Biochemist: The target is the TonB C-terminal domain-containing protein from Komagataeibacter nataicola: MKLNHPIGAALLLAVTGWASLARTAIAGDLQTYIQVTVTSPYGPAFNRKIANAINKVTYYPLESSRHGEQGIASVHVVVRNSDGVVTSHRLTRATGFYYLDVQSCLAASRYIHLPTNPRLTTDYYTADVDFHYLMARTP

The starting nanobody, numbered sequentially, is: QVQLQESGGGLVQAGGSLRLSCAASGSIFSDNMMGWYRQAPGKQREFVAISIDEHTYYAGSVKGRFTISRDNAKNTVYLQMNSLEPEDTAVYYCNVEDGPPSYWGQGTQVTVSA

Modelled complex:
């Protein structure tokens, strides 16, 4: 199957990543980074597992970094605890920037499987995922 | 399974307007993302507009001229294109991002003559 969708095209540019300085030449001494945080009632260790899983598929879109786009996106997810599938997601806080908000929804969507919690007896769990897109000077 | 049916393309003079429609049939999740993309001859497909829940987004080249809207009862997304320019000439594609799989229409031609 050939995947040629525009959201995927933006992701493909970001997936080539930071292979070299020539390919990642960004203006000035500013750097981009993303902090993913998770809020749920299931404790900080489980929240970190979810955040780590999402962070692995989250990236700062090149077009956003070129235009200085920053902000916080929040996605509410419902996750099936048997297999980690996200069965519902909703963008509850938008940055207002296309590339940032789409990336946030994709990183917390049906494209990935999130950790399961064997201590839970419920079929589903919920979490709120915050994506902090920041540009800052390196120390 | 989702099937997408686009309509509303055609030939129009510069300064004119067109309204594109894309009706989705079949079972889709309510939390999908619906959007419009376009491809001009010899160019890569590019983003035009997308609707994510209650939020809308536009490419800079069309902002203020194009308006995306949805009718969730009909599973239909619209693109109102005003003040059309020759540079808007392209095949316009509807996209529904519903988790795997992603769905695309076959495209509708928009041609803007000078």
């Amino acid at each position: 199957m050939k995947l040629n969708h525009p959201i995927g095209a933006a992701l493909l540019l970001a997936v080539t990543g930071w292979a070299s300085l020539a390919r990642t030449a960004i203006a000035g001494d500013l750097q981009t980074y993303i902090q993913v945080t998770v809020t749920s009632p299931y404790g900080p260790a489980f929240n970190r597992k979810i955040a780590n899983a999402i962070n692995k598929v989250t990236y700062y879109p090149l077009e956003s970094s070129r235009h200085g786009e920053q902000g916080i996106a929040s996605v509410h997810v419902v996750v099936r605890n048997s297999d980690g599938v996200v069965t519902s997601h909703r963008l509850t806080r938008a940055t207002g920037f296309y590339y940032l908000d789409v990336q946030s929804c994709l990183a917390a969507s049906r494209y990935i499987h999130l950790p399961t919690n064997p201590r839970l007896t419920t079929d589903y769990y919920t979490a709120d995922v915050d994506f902090h897109y920041l540009m800052a000077r390196t120390p | 399974q989702v099937q997408l049916q686009e309509s509303g393309g055609g030939l129009v003079q510069a300064g004119g307007s067109l309204r594109l429609s894309c009706a989705a049939s079949g079972s889709i999740f309510s939390d999908n993302m619906m959007g419009w993309y376009r491809q001009a001859p010899g160019k890569q497909r590019e983003f035009v507009a997308i609707s994510i829940d209650e939020h809308t987004y536009y490419a800079g080249s069309v902002k203020g001229r194009f308006t995306i809207s949805r009718d969730n009862a009909k599973n239909t997304v619209y693109l109102q294109m005003n003040s059309l320019e020759p540079e808007d000439t392209a095949v316009y594609y509807c996209n529904v991002e519903d988790g795997p799989p992603s769905y695309w229409g076959q495209g509708t031609q928009v041609t803007v003559s000078a």

Structural biologist: Every structure and binding outcome here is a prediction, with no affinity measurement behind it.

Biochemist: Is binding diminished when the nanobody has arginine in place of Tyr57, lysine for Glu97, alanine for Pro100 and glutamine for Ser102?

Structural biologist: Yes, predicted binding is greatly diminished, and no reliable pose emerges. In the parent sequence, Tyr57 lies against target residues 96 to 98 and hydrogen-bonds to the target's Asp101. Losing that ring may matter, but four changes share the blame.

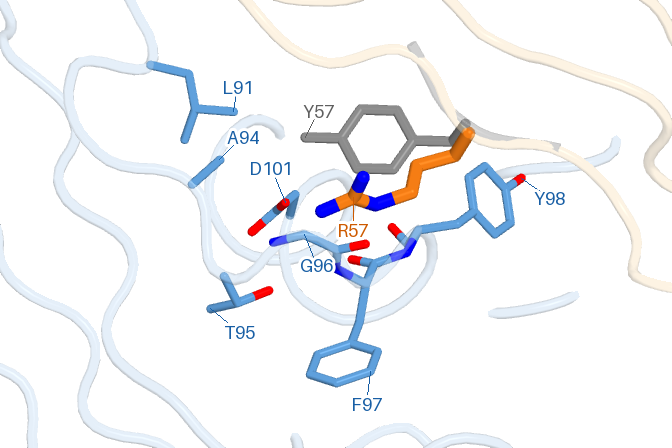
Arginine (orange) in place of Tyr57 (gray), overlaid on the parent pose near target Phe97, Tyr98 and Asp101 (blue). Here and below, any dashes link polar atoms that lie close in one sampled model; a bond that most other predictions lack is treated as absent in the text.

Biochemist: Your verdict on valine in place of Ile52, leucine for Tyr57, aspartate for Pro100 and valine for Ser102: help, hindrance or neither?

Structural biologist: A large predicted hindrance, leaving the pose uncertain. Ile52 touches the target's Leu91, Asp101 and Val102, and shrinking both it and Tyr57 may underfill that patch.

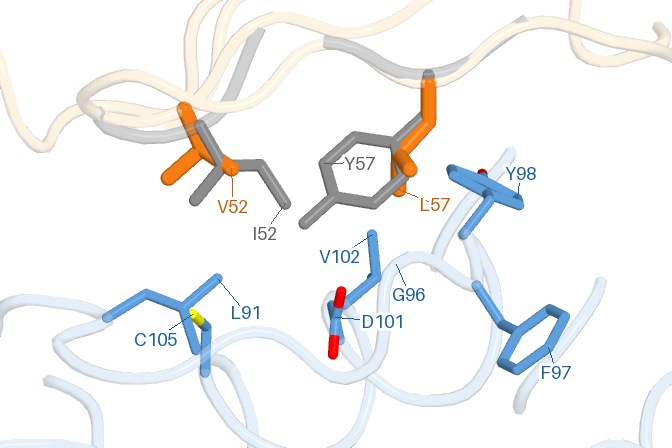
Valine 52 and leucine 57, overlaid near target Leu91, Tyr98 and Val102.

Biochemist: Is binding lost with leucine in place of both Asp53 and Tyr57, and tryptophan for both Glu54 and Asp98?

Structural biologist: Yes, predicted binding declines sharply, with no dependable pose. Besides Tyr57, this step removes the acids at 53 and 54, which form salt bridges with the target's Arg90.

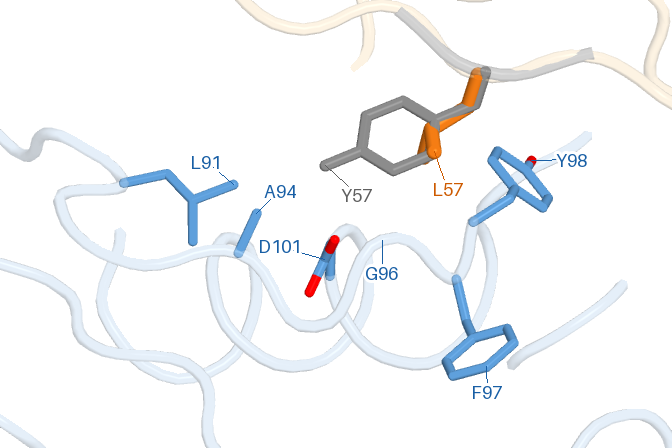
Leucine 57, overlaid near target Phe97, Tyr98 and Asp101.

Biochemist: Is binding diminished with methionine in place of Ile50 and arginine for Pro100?

Structural biologist: No, predicted binding is enhanced, and both changes enter the parent sequence. They keep their target partners, Tyr98 and Tyr111 respectively. The pose shifts, and binder Asn32 replaces Asp31 in bonding to target His89, but the contacts don't clearly explain the gain.

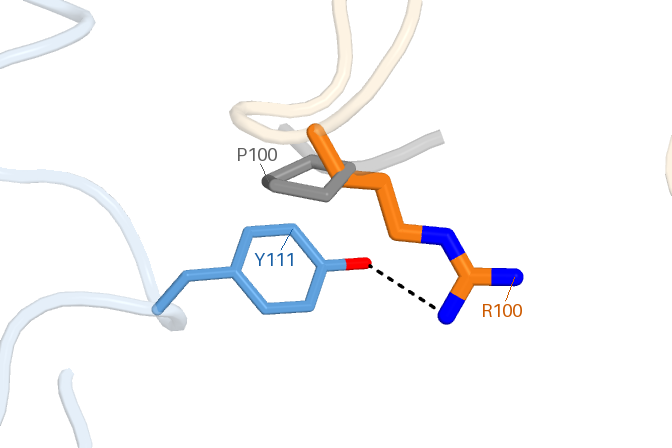
Arginine in place of Pro100 near target Tyr111, with the old binder overlaid.

Biochemist: Help or hindrance: isoleucine in place of Glu97 and arginine for Gly99?

Structural biologist: Neither, really, by prediction, so the parent sequence stays. Isoleucine meets target Leu106 and arginine bonds to the backbone of target Val86. However, the pose shifts and binder Phe29 and Asn32 lose contacts, perhaps cancelling those gains.

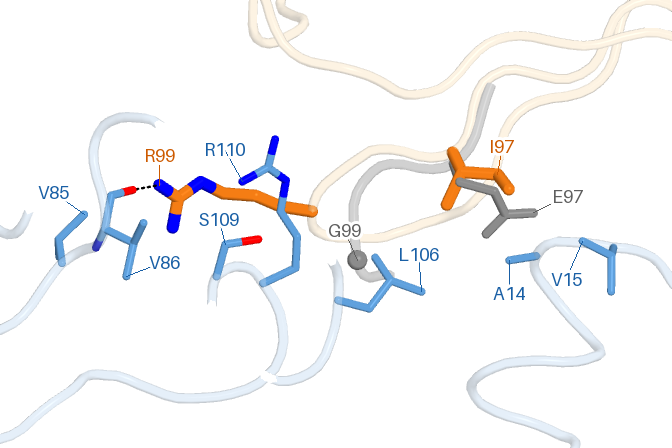
Isoleucine 97 and arginine 99 near target Val86, Leu106 and Arg110, with the old binder overlaid.

Biochemist: Is binding lost with aspartate in place of Ser30, proline for Asp53, methionine for Tyr57 and glutamate for Gly99?

Structural biologist: Yes, computed binding declines steeply, and the nanobody cannot be placed with confidence. The Tyr57 ring is gone again, and proline may disturb the hydrogen bond from position 53 to the backbone of target Leu91.

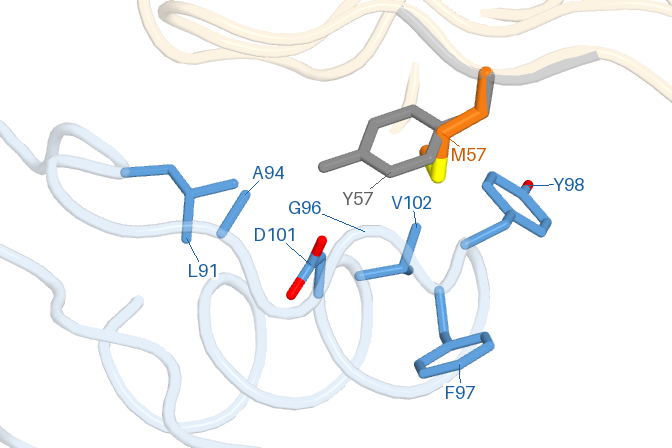
Methionine 57, overlaid near target Phe97, Tyr98 and Asp101.

Biochemist: Is binding diminished with isoleucine in place of Ser30 and tyrosine for both Glu54 and Asp98?

Structural biologist: Yes, diminished in the prediction. Two salt bridges disappear: Glu54 to target Arg90, and Asp98 to target Arg110. Tyrosine at 98 still hydrogen-bonds to that arginine, but a neutral ring may not make up for the charge pairing.

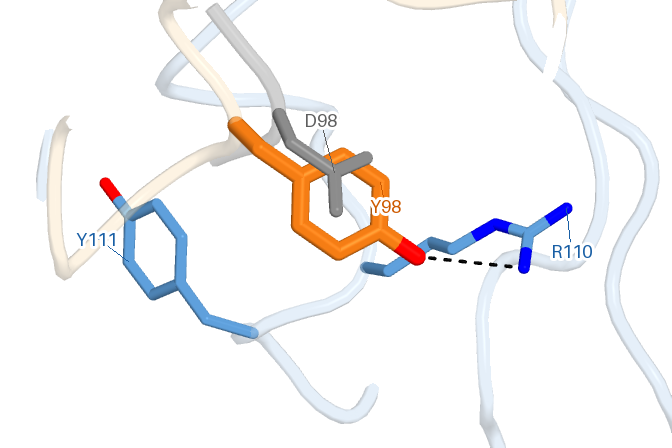
Tyrosine in place of Asp98 near target Arg110 and Tyr111.

Biochemist: Your verdict on tryptophan in place of Asn32 and glutamine for Met33?

Structural biologist: A predicted hindrance. Position 32 loses its hydrogen bond to target His89, while position 33 trades target Cys105 and Leu106 for Val102. Polar glutamine probably suits that greasy helix face less well.

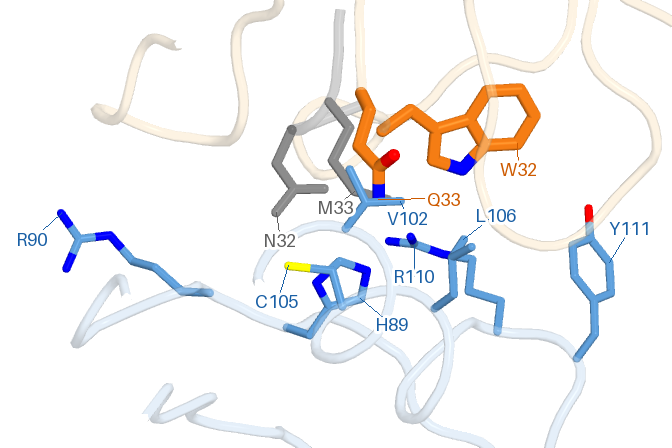
Tryptophan 32 and glutamine 33 near target His89, Val102, Cys105 and Leu106.

Biochemist: Is binding lost with threonine in place of His55, aspartate for Tyr57 and leucine for Arg100?

Structural biologist: Yes, predicted binding falls heavily, without a trustworthy pose. The parent's His55 rests on target Leu91 and Ala94. Both it and Tyr57 give up their rings, and the new aspartate may repel target Asp101.

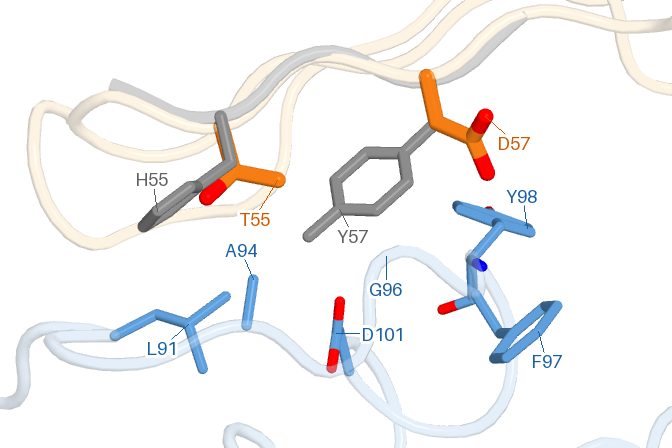
Threonine 55 and aspartate 57, overlaid near target Leu91, Ala94 and Asp101.

Biochemist: Is binding diminished with tyrosine in place of Phe29, tryptophan for Tyr57 and serine for Arg100?

Structural biologist: Yes, greatly, as modelled. Tryptophan keeps the bond to target Asp101 but loses target Gly96, and binder Ile52 parts from the helix. The larger ring may crowd the site, though it isn't tested alone.

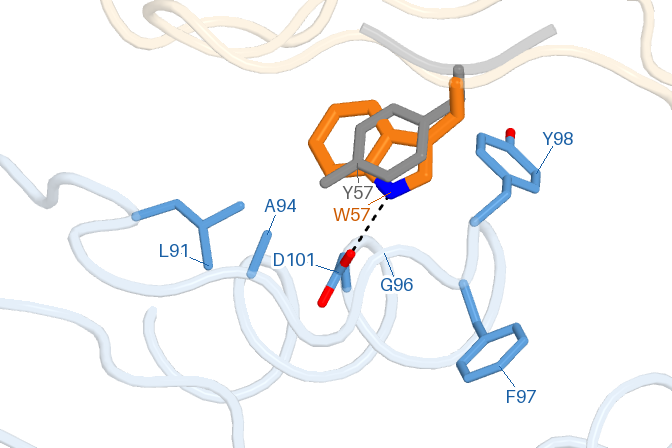
Tryptophan 57 near target Gly96, Tyr98 and Asp101.

Biochemist: Help, hindrance or neither: tyrosine in place of His55, arginine for Gly99 and alanine for Pro101?

Structural biologist: A predicted help, and all three join the parent sequence. On the target, tyrosine still covers Leu91 and Ala94, but bonds to the backbone of Thr92 instead of Leu91. Alanine gains a backbone hydrogen bond to target Arg110, perhaps because removing proline frees the loop. Arginine only grazes the surface, and no single change can take the credit.

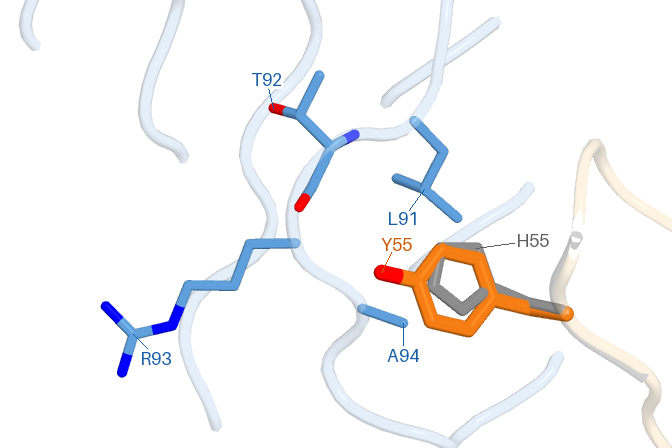
Tyrosine 55 near target Leu91, Thr92 and Ala94.

Biochemist: Is binding lost with isoleucine in place of both Met33 and Glu97, threonine for Asp98 and aspartate for Ser102?

Structural biologist: No, predicted binding improves, making this the parent sequence. The isoleucines cover the target helix, position 33 on Val102 and Cys105, and position 97 on Leu106. Aspartate takes over Glu97's salt bridge to target Arg110. Together they plausibly improve the hydrophobic fit while preserving the charge pair.

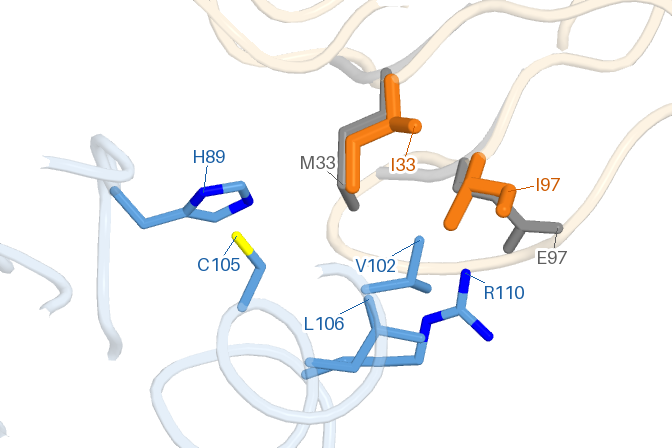
Isoleucines 33 and 97 near target Val102, Cys105 and Leu106.

Biochemist: Is binding diminished with serine in place of Asp31 and leucine for Ile97?

Structural biologist: Yes, computed binding is diminished. Serine drops the hydrogen bond to the backbone of target His89, and leucine loses target Leu106, suggesting that shape matters as well as greasiness.

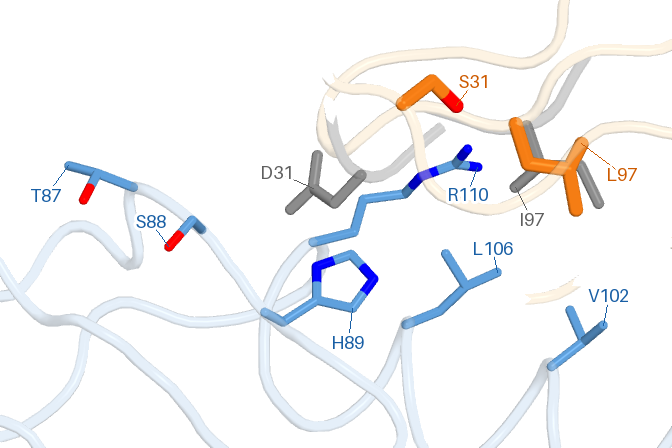
Serine 31 and leucine 97 near target His89 and Leu106.

Biochemist: Your verdict on asparagine in place of Tyr55 and methionine for Thr98?

Structural biologist: A large predicted hindrance. Asparagine merely brushes target Leu91 and Ala94 and loses the bond to target Thr92. Methionine retains the backbone bond to target Arg110, so the missing ring is the likelier cause.

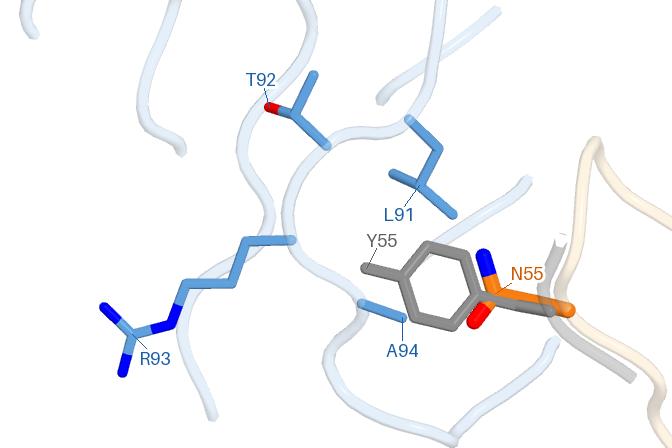
Asparagine 55 near target Leu91, Thr92 and Ala94.

Biochemist: Is binding lost with serine in place of Asp31, isoleucine for Met50, threonine for Arg99 and glycine for Ala101?

Structural biologist: Yes, modelled binding declines sharply. In the current parent sequence, Arg99 hydrogen-bonds to the target backbone at Val86 and Thr87, which threonine seems too short to reach. Serine also loses target His89, and isoleucine loses target Val102.

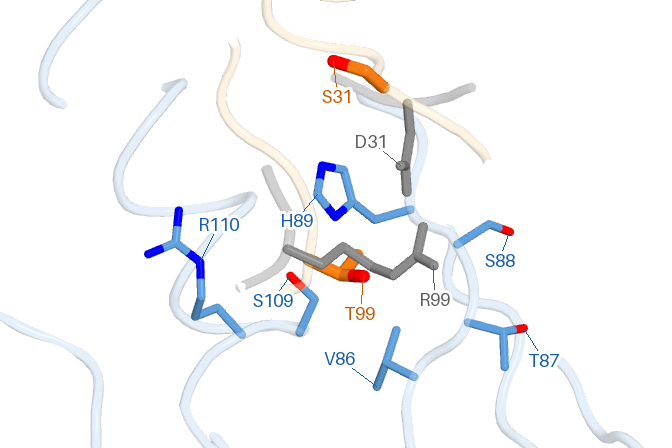
Serine 31 and threonine 99 near target Val86, Thr87 and His89.

Biochemist: Is binding diminished with serine in place of both Asp31 and Asp53, and isoleucine for Met50?

Structural biologist: Yes, predicted binding is much diminished. Position 53 keeps its bond to target Leu91 but leaves target Arg90, where an acid probably fits better. The losses at 31 and 50 recur, and binder Arg99, though unchanged, loses both bonds to the target backbone.

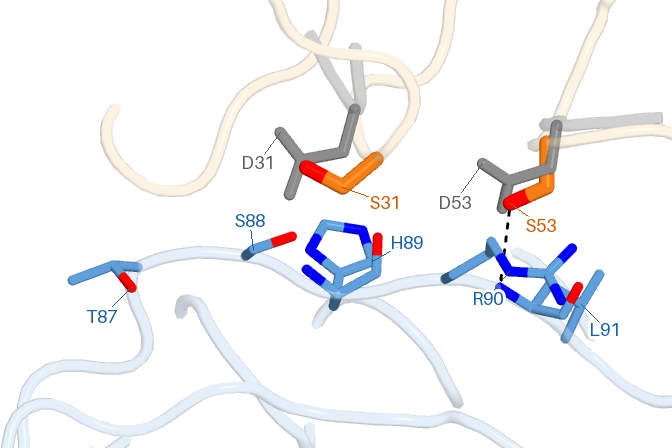
Serines 31 and 53 near target His89, Arg90 and Leu91.

Biochemist: Help or hindrance: asparagine in place of both Asp31 and Arg99, and phenylalanine for Asp102?

Structural biologist: A major hindrance, as computed. Both asparagines make hydrogen bonds, but position 99 covers less of the target strand. Phenylalanine touches target Arg110 without replacing the salt bridge, and binder Ala101 loses its bond there too.

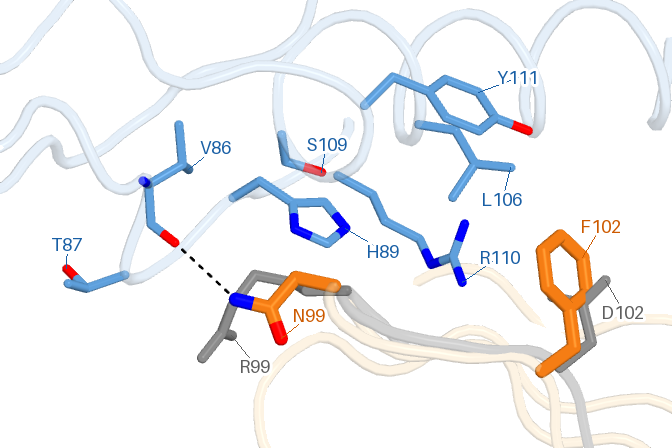
Asparagine 99 and phenylalanine 102 near target Val86, Thr87 and Arg110.

Biochemist: Is binding lost with glycine in place of Asp31 and tryptophan for Ala101?

Structural biologist: Yes, predicted binding declines. Glycine hardly reaches target His89, and binder Arg99 lets go of target Thr87. Tryptophan keeps the backbone bond to target Arg110, but its bulk adds no steady contact.

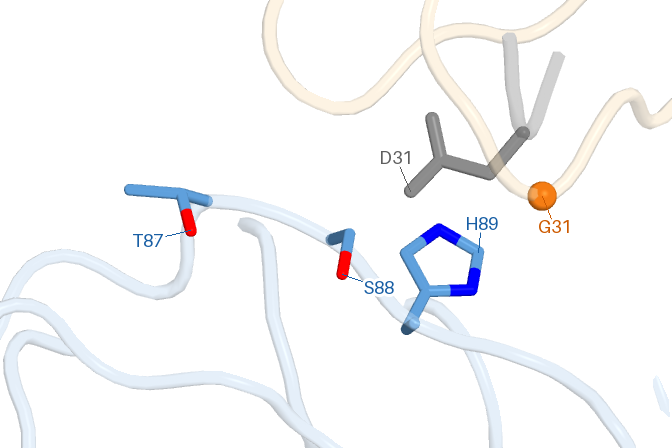
Glycine 31 near target Thr87, Ser88 and His89.

Biochemist: Which design comes out best overall?

Structural biologist: The one from step twelve, which also carries the changes from steps four and eleven. It has a confidently modelled interface and is predicted to bind far better than the start: QVQLQESGGGLVQAGGSLRLSCAASGSIFSDNIMGWYRQAPGKQREFVAMSIDEYTYYAGSVKGRFTISRDNAKNTVYLQMNSLEPEDTAVYYCNVITRRADYWGQGTQVTVSA

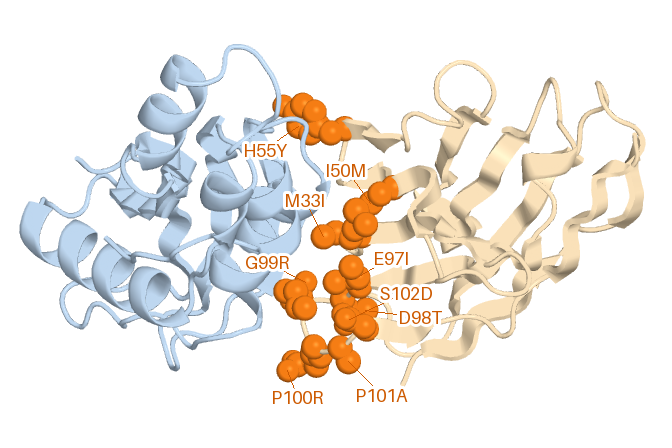
The final complex, with the target pale blue, the binder pale orange and changed side chains as orange spheres.

Biochemist: What does this target want from a binder?

Structural biologist: The predictions favor tyrosines at binder positions 55 and 57, spanning the target from Leu91 to Asp101. They favor hydrophobic side chains against the target helix, supplied by binder Ile33, Phe47, Met50, Ile52 and Ile97. Around these, they favor acids at 53 and 54 facing target Arg90 and at 102 facing target Arg110, with binder Asp31 and a long Arg99 bonding to the target backbone.

Because the changes come in groups, each preference is an inference. Still, the predictions argue against replacing the binder's Tyr57, even with tryptophan, shortening its side chains at 55 or 99, or removing those acids.